# Mutating a minibinder against a Chitinibacteraceae nitrogen regulatory protein

The target, a nitrogen regulatory protein from Chitinibacteraceae: MVTHPMNIAELIKPETILLDLNVSTRNRLFEEIARKLEQQYGLNRDQIVKSLIAREELGSTALGLGMALPHARLKGLTEAKAVYVRTTLALPFDAPDGKPVSHVLALLVPERATEAHLQLLASVAQLFSDQDFRQRLRSCATPDAVYQLFQTSAQA

The starting binder, a helical miniprotein of 64 residues: SSEEEEKEAVIEIMKRLLKIFFPDEEEISEEIEKFIEELMEVPDPEDMIKAFKKFLKKLARRLQ

In silico complex, binder last:
């Protein structure tokens, strides 16, 4: 049997971590995320941008506490992909707590939901619900430090 | 207290995750609200995560 990714740490790589990204709008953020996914995985940049914008137009993906989880189902994708971004300045994101967002975890998922996708949601809930994780994530100075934080925190 | 504030933050994050990933339908919304009320009675964050995982499986079966 082929095993599928069970948690968000399996999708996070140093090459898809963008620290201190200097953007001022959600759409520019989505363009940078899409460019990174194109560079890393050969995915269609325009398709990704359109999908993220379309999903966001149905309602904000901000979680509160300075965090957002923009996501979309992407036609043709066979496994989930993730990009973590920390922006230089917090962005308006229509968050439920009224706070701007500087921590972004973008998810692109295949069109059909699977058990693996449920495990991704559970791992995001586990990590982002942890105050120590949120504090440490804010302090990471390098993509490798973020990568290591996800790796060690998700094993709990 | 910081323990009460942390519990409230966890509940709000879980509520938002459910709301943004599942359809905005009356029956689904009612199930989510009931689950969130039940989480308020769970004293330990680890048990809250277990309950969240179990609830995710329940909701996913409704989408099949």
């Amino acid at each position: 049997m082929v095993t599928h990714p069970m948690n968000i740490a399996e999708l996070i790589k140093p090459e898809t971590i963008l620290l201190d990204l200097n953007v001022s709008t959600r759409n520019r953020l989505f363009e940078e995320i899409a460019r990174k996914l194109e560079q890393q995985y050969g995915l269609n940049r325009d398709q990704i941008v359109k999908s993220l914008i379309a999903r966001e137009e149905l309602g904000s993906t901000a979680l509160g506490l300075g965090m957002a989880l923009p996501h979309a189902r992407l036609k043709g994708l066979t496994e989930a992909k993730a990009v973590y971004v920390r922006t230089t300045l917090a962005l308006p994101f229509d968050a439920p707590d009224g706070k701007p967002v500087s921590h972004v975890l973008a998810l692109l998922v295949p069109e059909r939901a699977t058990e693996a996708h449920l495990q991704l949601l559970a791992s995001v809930a586990q990590l982002f619900s942890d105050q120590d994780f949120r504090q440490r994530l804010r302090s990471c100075a390098t993509p490798d430090a973020v990568y290591q934080l996800f790796q060690t925190s998700a094993q709990a | 207290s910081s323990e009460e504030e942390e519990k409230e933050a966890v509940i709000e994050i879980m509520k938002r995750l459910l709301k943004i990933f599942f359809p905005d339908e009356e029956e689904i919304s009612e199930e989510i609200e009931k689950f969130i009320e039940e989480l308020m009675e769970v004293p330990d964050p680890e048990d809250m995560i277990k309950a969240f995982k179990k609830f995710l499986k329940k909701l996913a079966r409704r989408l099949q």

The site includes a target helix bearing L118, L121, A122, A125 and S129, a loop running through S60, T61, A62 and L63, and H71 on a neighboring strand. The binder meets it with its first and third helices.

All structures and outcomes here are computed predictions, untested by experiment. Each trial mutates the best design so far, called the parent, and is compared with it. Mutations always refer to the binder.

## Trial 1: I13S and L56F

If you make I13S and L56F in this binder, predicted binding drops sharply. In the parent, I13 on the first helix rests against target M67, and L56 on the third meets target L121 and A122. The variant cannot be placed reliably on the target. Serine removes hydrophobic surface and phenylalanine adds bulk, so either could be responsible. Both are discarded.

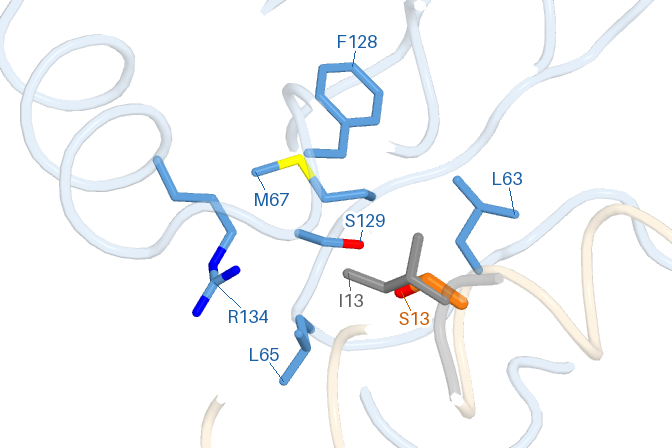
I13S near target M67 and S129, with the old side chain in gray, the new one in orange and target residues in blue. These views use one predicted model apiece and draw its polar contacts as dashes; the description keeps to bonds found in a majority of the models.

## Trial 2: F21V

Taken on its own, F21V appears to disfavor binding in the model. At the end of the binder's first helix, F21 touches target L69, H71 and L121. Valine reaches only L121, and binder I20 also loses its contact with H71. Valine is probably too short to span this space, and the parent keeps phenylalanine.

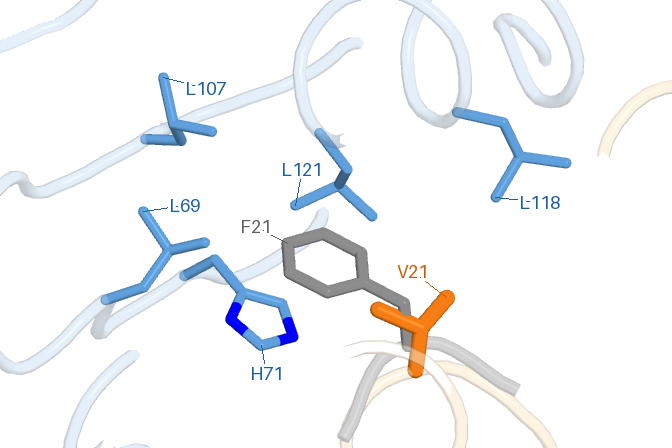
F21V among target L69, H71 and L121.

## Trial 3: I13Y

The predicted outcome of I13Y is a loss of binding. Tyrosine trades target M67 for L63, L65, F128 and S129, while binder E6 loses its salt bridge to target R134. The ring may disturb the local fit by more than its new contacts repay. Isoleucine stays.

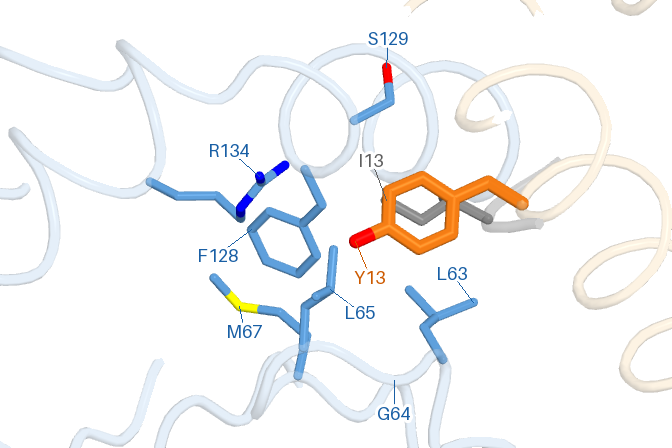
I13Y beside target L63, L65, M67, F128 and S129.

## Trial 4: L17Y and F22V

With L17Y and F22V, expected binding falls steeply. The parent's L17 lies between target L63 and A125, while F22, in the following binder loop, only grazes target L121. The variant has no dependable docked structure. A large ring with a hydroxyl may suit this hydrophobic spot poorly, but its effect cannot be separated from that of F22V. Neither is kept.

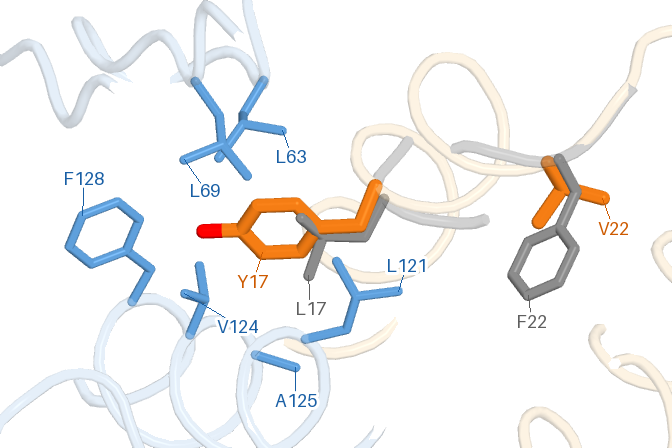
L17Y and F22V, overlaid on the parent's pose, with target L63, L121 and A125.

## Trial 5: R16Y

By itself, R16Y is predicted to strongly disfavor binding. From the first helix, R16 hydrogen-bonds to the backbone of target S60 and A62 and lies against L63 and P96. With tyrosine, the model finds no convincing arrangement for the complex. Arginine's flexible chain ends in several hydrogen-bond donors, which probably grip this loop in a way a single hydroxyl cannot. R16 remains.

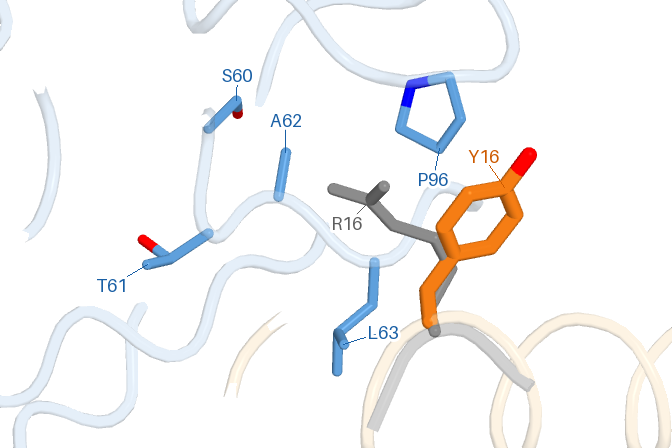
R16Y by target S60, A62, L63 and P96.

## Trial 6: K53R and A60H

The outcome of K53R and A60H is a large gain in predicted binding. Both sit on the binder's third helix. Lysine touches target A122, whereas arginine keeps that contact and adds packing and hydrogen bonds to Q119. Alanine touches only target L118, whereas histidine also reaches T114 and E115.

The pair seems to extend the interface along the target helix, outweighing the loss of the salt bridge from binder E6 to target R134. Neither mutation can take the credit alone. This variant becomes the parent.

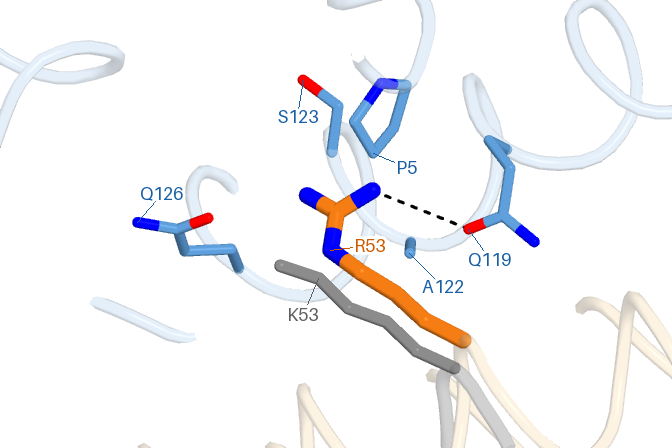
K53R alongside target Q119 and A122.

## Trial 7: I13M and I49F

If you make I13M and I49F, modelled binding goes down substantially. In the new parent, I13 contacts target A125, F128 and S129, and methionine adds L63. On the third helix, F49 meets target A125 and Q126, just as isoleucine does. Binder A9 and M14 lose touch with target S129 and A125 respectively, so the larger residues may shift the first helix, though the contacts hardly explain so large a drop. The pair is dropped.

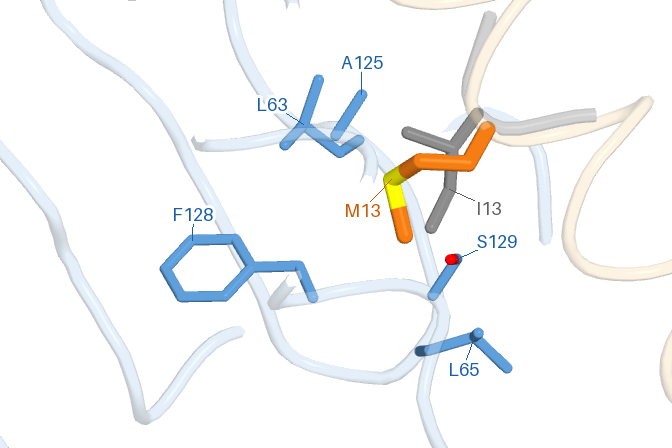
I13M near target L63, A125, F128 and S129.

## Trial 8: F21A

On its own, F21A looks unfavorable for predicted binding. Alanine gives up the ring's packing against target L69 and H71 and merely brushes L118 and L121. Binder E6 regains its salt bridge to target R134, yet the design still fares worse. As with valine, a small side chain seems to leave the space underfilled. The parent is unchanged.

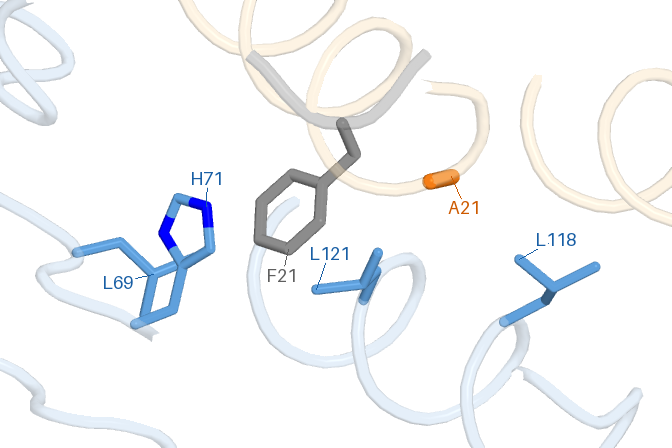
F21A facing target L69, H71, L118 and L121.

## Trial 9: F21W

The computed outcome of F21W is a gain in binding. Tryptophan keeps target H71 and L121, gives up L69, and reaches L118 on the helix and L107 and V109 on a strand. Binder I20 picks up L69 and forms a backbone hydrogen bond to H71. The broader ring probably fills the hydrophobic space between helix and strands more completely, consistent with the losses from valine and alanine. W21 joins R53 and H60 in the parent.

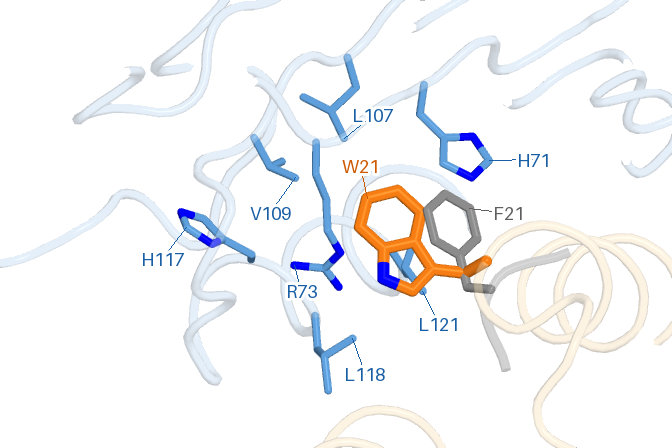
F21W among target H71, L107, V109, L118 and L121.

## Trial 10: I13M

Make I13M without I49F, and predicted binding goes down. The parent's I13 now sits on target A125 and S129. Methionine keeps S129 but exchanges A125 for L65 and F128. Like tyrosine, it touches more of the target without benefit, which suggests that a compact, branched side chain fits better here. I13 is retained.

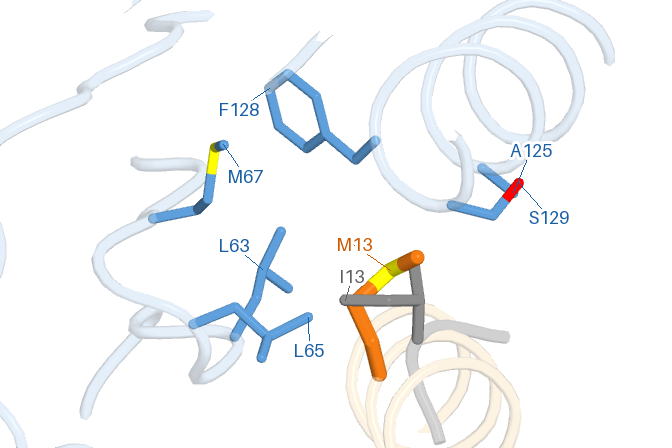
I13M beside target L65, A125, F128 and S129.

## Trial 11: L56H

Taken alone, L56H appears to weaken modelled binding greatly. Leucine nestles against target L118, Q119, L121 and A122. Histidine gains a hydrogen bond to the backbone of L118 but loses Q119 and A122, and binder I13 and M14 come away from target A125. A flat, polar ring probably matches this largely nonpolar surface less well than leucine, which stays.

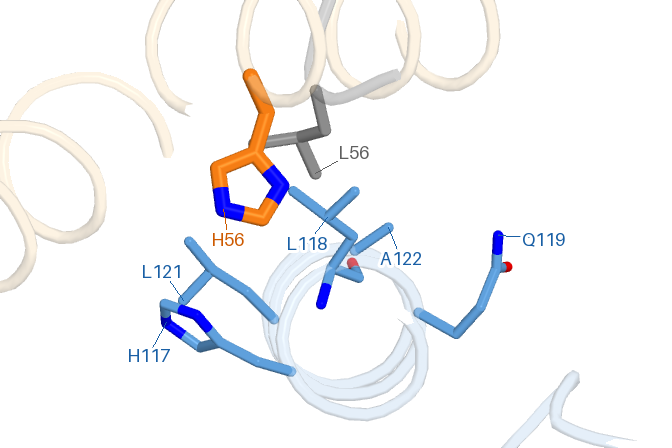
L56H against target L118, Q119, L121 and A122.

## Trial 12: V10L and W21A

The outcome of V10L and W21A is a loss of expected binding. On the first helix, L10 keeps valine's contact with target S129 and adds A125. A21 loses target L107, V109 and L118 and scarcely reaches H71 and L121. Given the result of F21A, removing the ring is the likelier cause, although V10L is not tested separately. Neither goes forward.

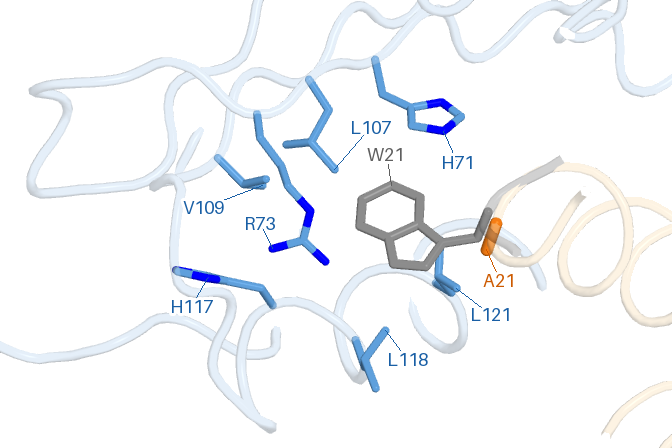
W21A with target H71, L107, V109, L118 and L121.

## Trial 13: P23K

If you make P23K, predicted binding stays about the same. In the loop after the binder's first helix, P23 touches target R55. Lysine keeps that contact, adds L58 and hydrogen-bonds to its backbone, while binder I20 loses target L69. These changes may cancel, or a hydrogen bond at the edge of the interface may be worth little in competition with water. The parent keeps proline.

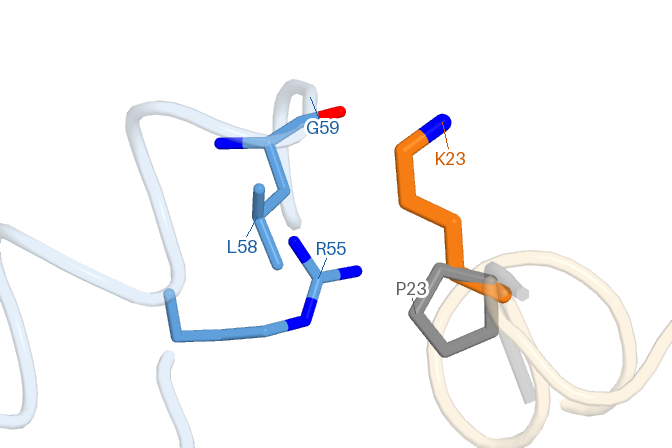
P23K near target R55 and L58.

## Trial 14: A9T and P23K

Together, A9T and P23K appear binding-neutral in the model. On the first helix, threonine touches target S129 as alanine does. K23 again hydrogen-bonds to the backbone of target L58, this time without touching R55. Both positions seem to tolerate these changes, but neither mutation is adopted.

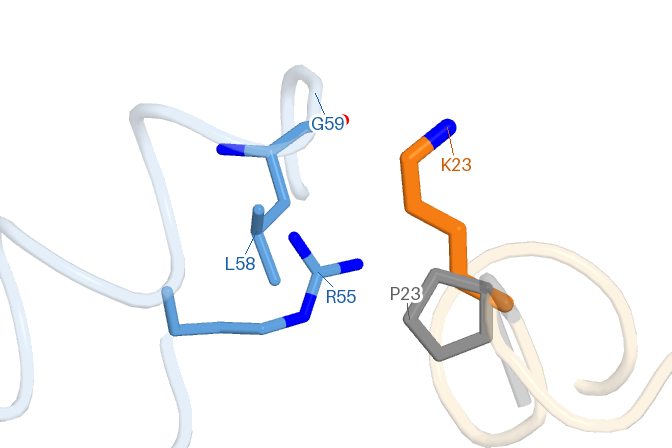
P23K, from the variant that also carries A9T, by target R55, L58 and G59.

## Trial 15: R53Q and H60N

The predicted result of R53Q and H60N is weaker binding. Glutamine still meets target Q119 and A122 but keeps only part of arginine's hydrogen bonding to Q119. Asparagine retains target E115 and loses T114 and L118, and binder W21 loses target V109. The shorter side chains seem to cover the target helix less well, though their separate effects remain unknown. R53 and H60 stay.

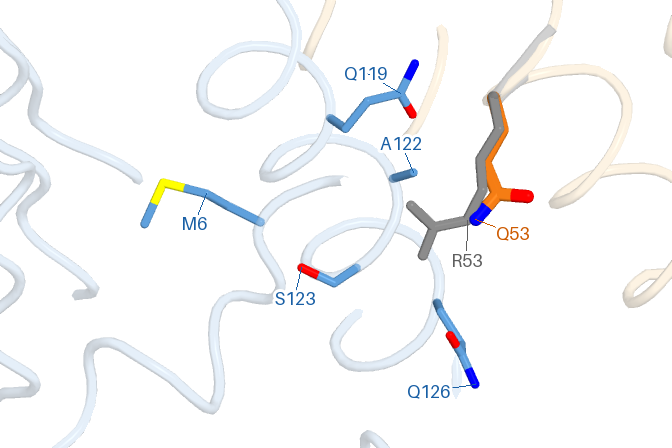
R53Q next to target Q119 and A122.

## Trial 16: L56P

With L56P, computed binding falls a long way. Of leucine's partners on the target, proline keeps only L118, and binder M14 and I49 both lose target A125. Proline also lacks the backbone NH that a helix needs, so it may distort the third helix as well as reduce packing. The mutation is rejected.

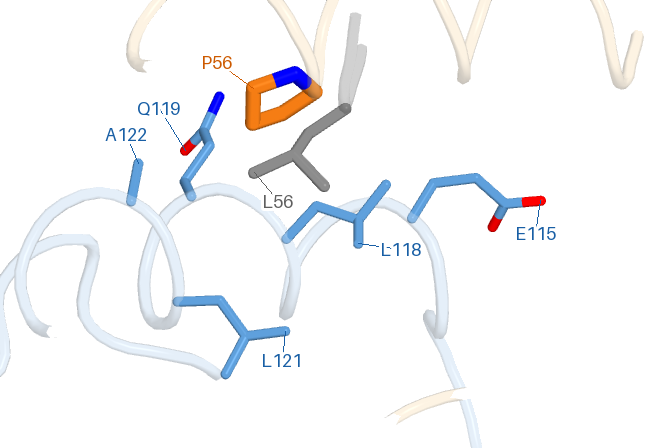
L56P facing target L118, Q119, L121 and A122.

## Trial 17: W21I and L56Y

Taken together, W21I and L56Y appear to strongly disfavor binding in the prediction. In the parent, W21 and L56 both press on target L118 and L121. The variant yields no trustworthy complex, so its contacts cannot be read. Earlier trials make both a smaller residue at 21 and a replacement for L56 plausible causes. The parent stands.

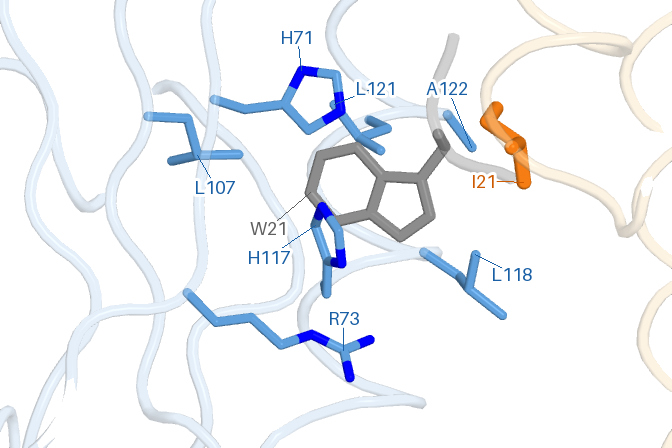
W21I near target H71, L107, L118 and L121.

## The best design

The best design comes from trial 9 and carries F21W, K53R and A60H. Its interface is modelled with confidence, and it is predicted to bind far better than the starting binder.

Its sequence: SSEEEEKEAVIEIMKRLLKIWFPDEEEISEEIEKFIEELMEVPDPEDMIKAFRKFLKKLHRRLQ

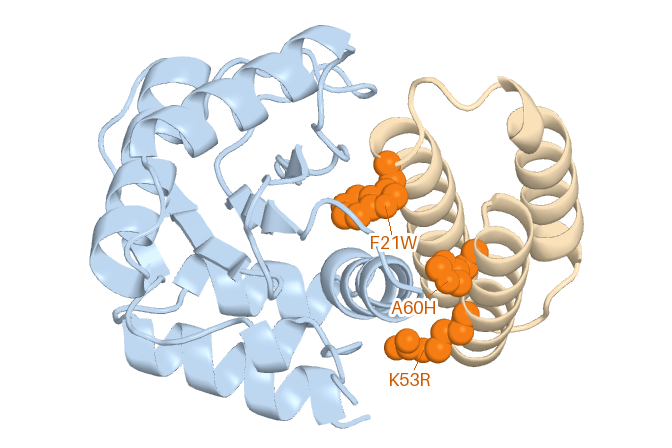
The final complex, with the target in pale blue, the binder in pale orange and the mutated side chains as orange spheres.

## What this target wants from a binder

The predictions favor close hydrophobic packing around target L118, L121, A122 and A125. Binder position 21 does best with a large aromatic side chain: tryptophan, which reaches target L107 and V109, beats phenylalanine, and phenylalanine beats valine and alanine. Position 56 favors leucine, and position 13 favors isoleucine over tyrosine or methionine. Binder L17, I20, I49 and F52 complete the packing, though none is tested alone.

Around this core, the predictions favor polar side chains with reach. Binder R16 hydrogen-bonds to the target's backbone at S60 and A62. Binder R53 and H60, supported only as a pair, engage target Q119 and the region of T114, E115 and L118. Binder positions 9 and 23 tolerate the changes tried but show no gain.

The predictions argue against shrinking position 21, lengthening position 13, putting histidine or proline at 56, replacing R16 with tyrosine, or shortening 53 and 60 together. An added contact or hydrogen bond is no guarantee of improvement, so check what the rest of the interface gives up for it.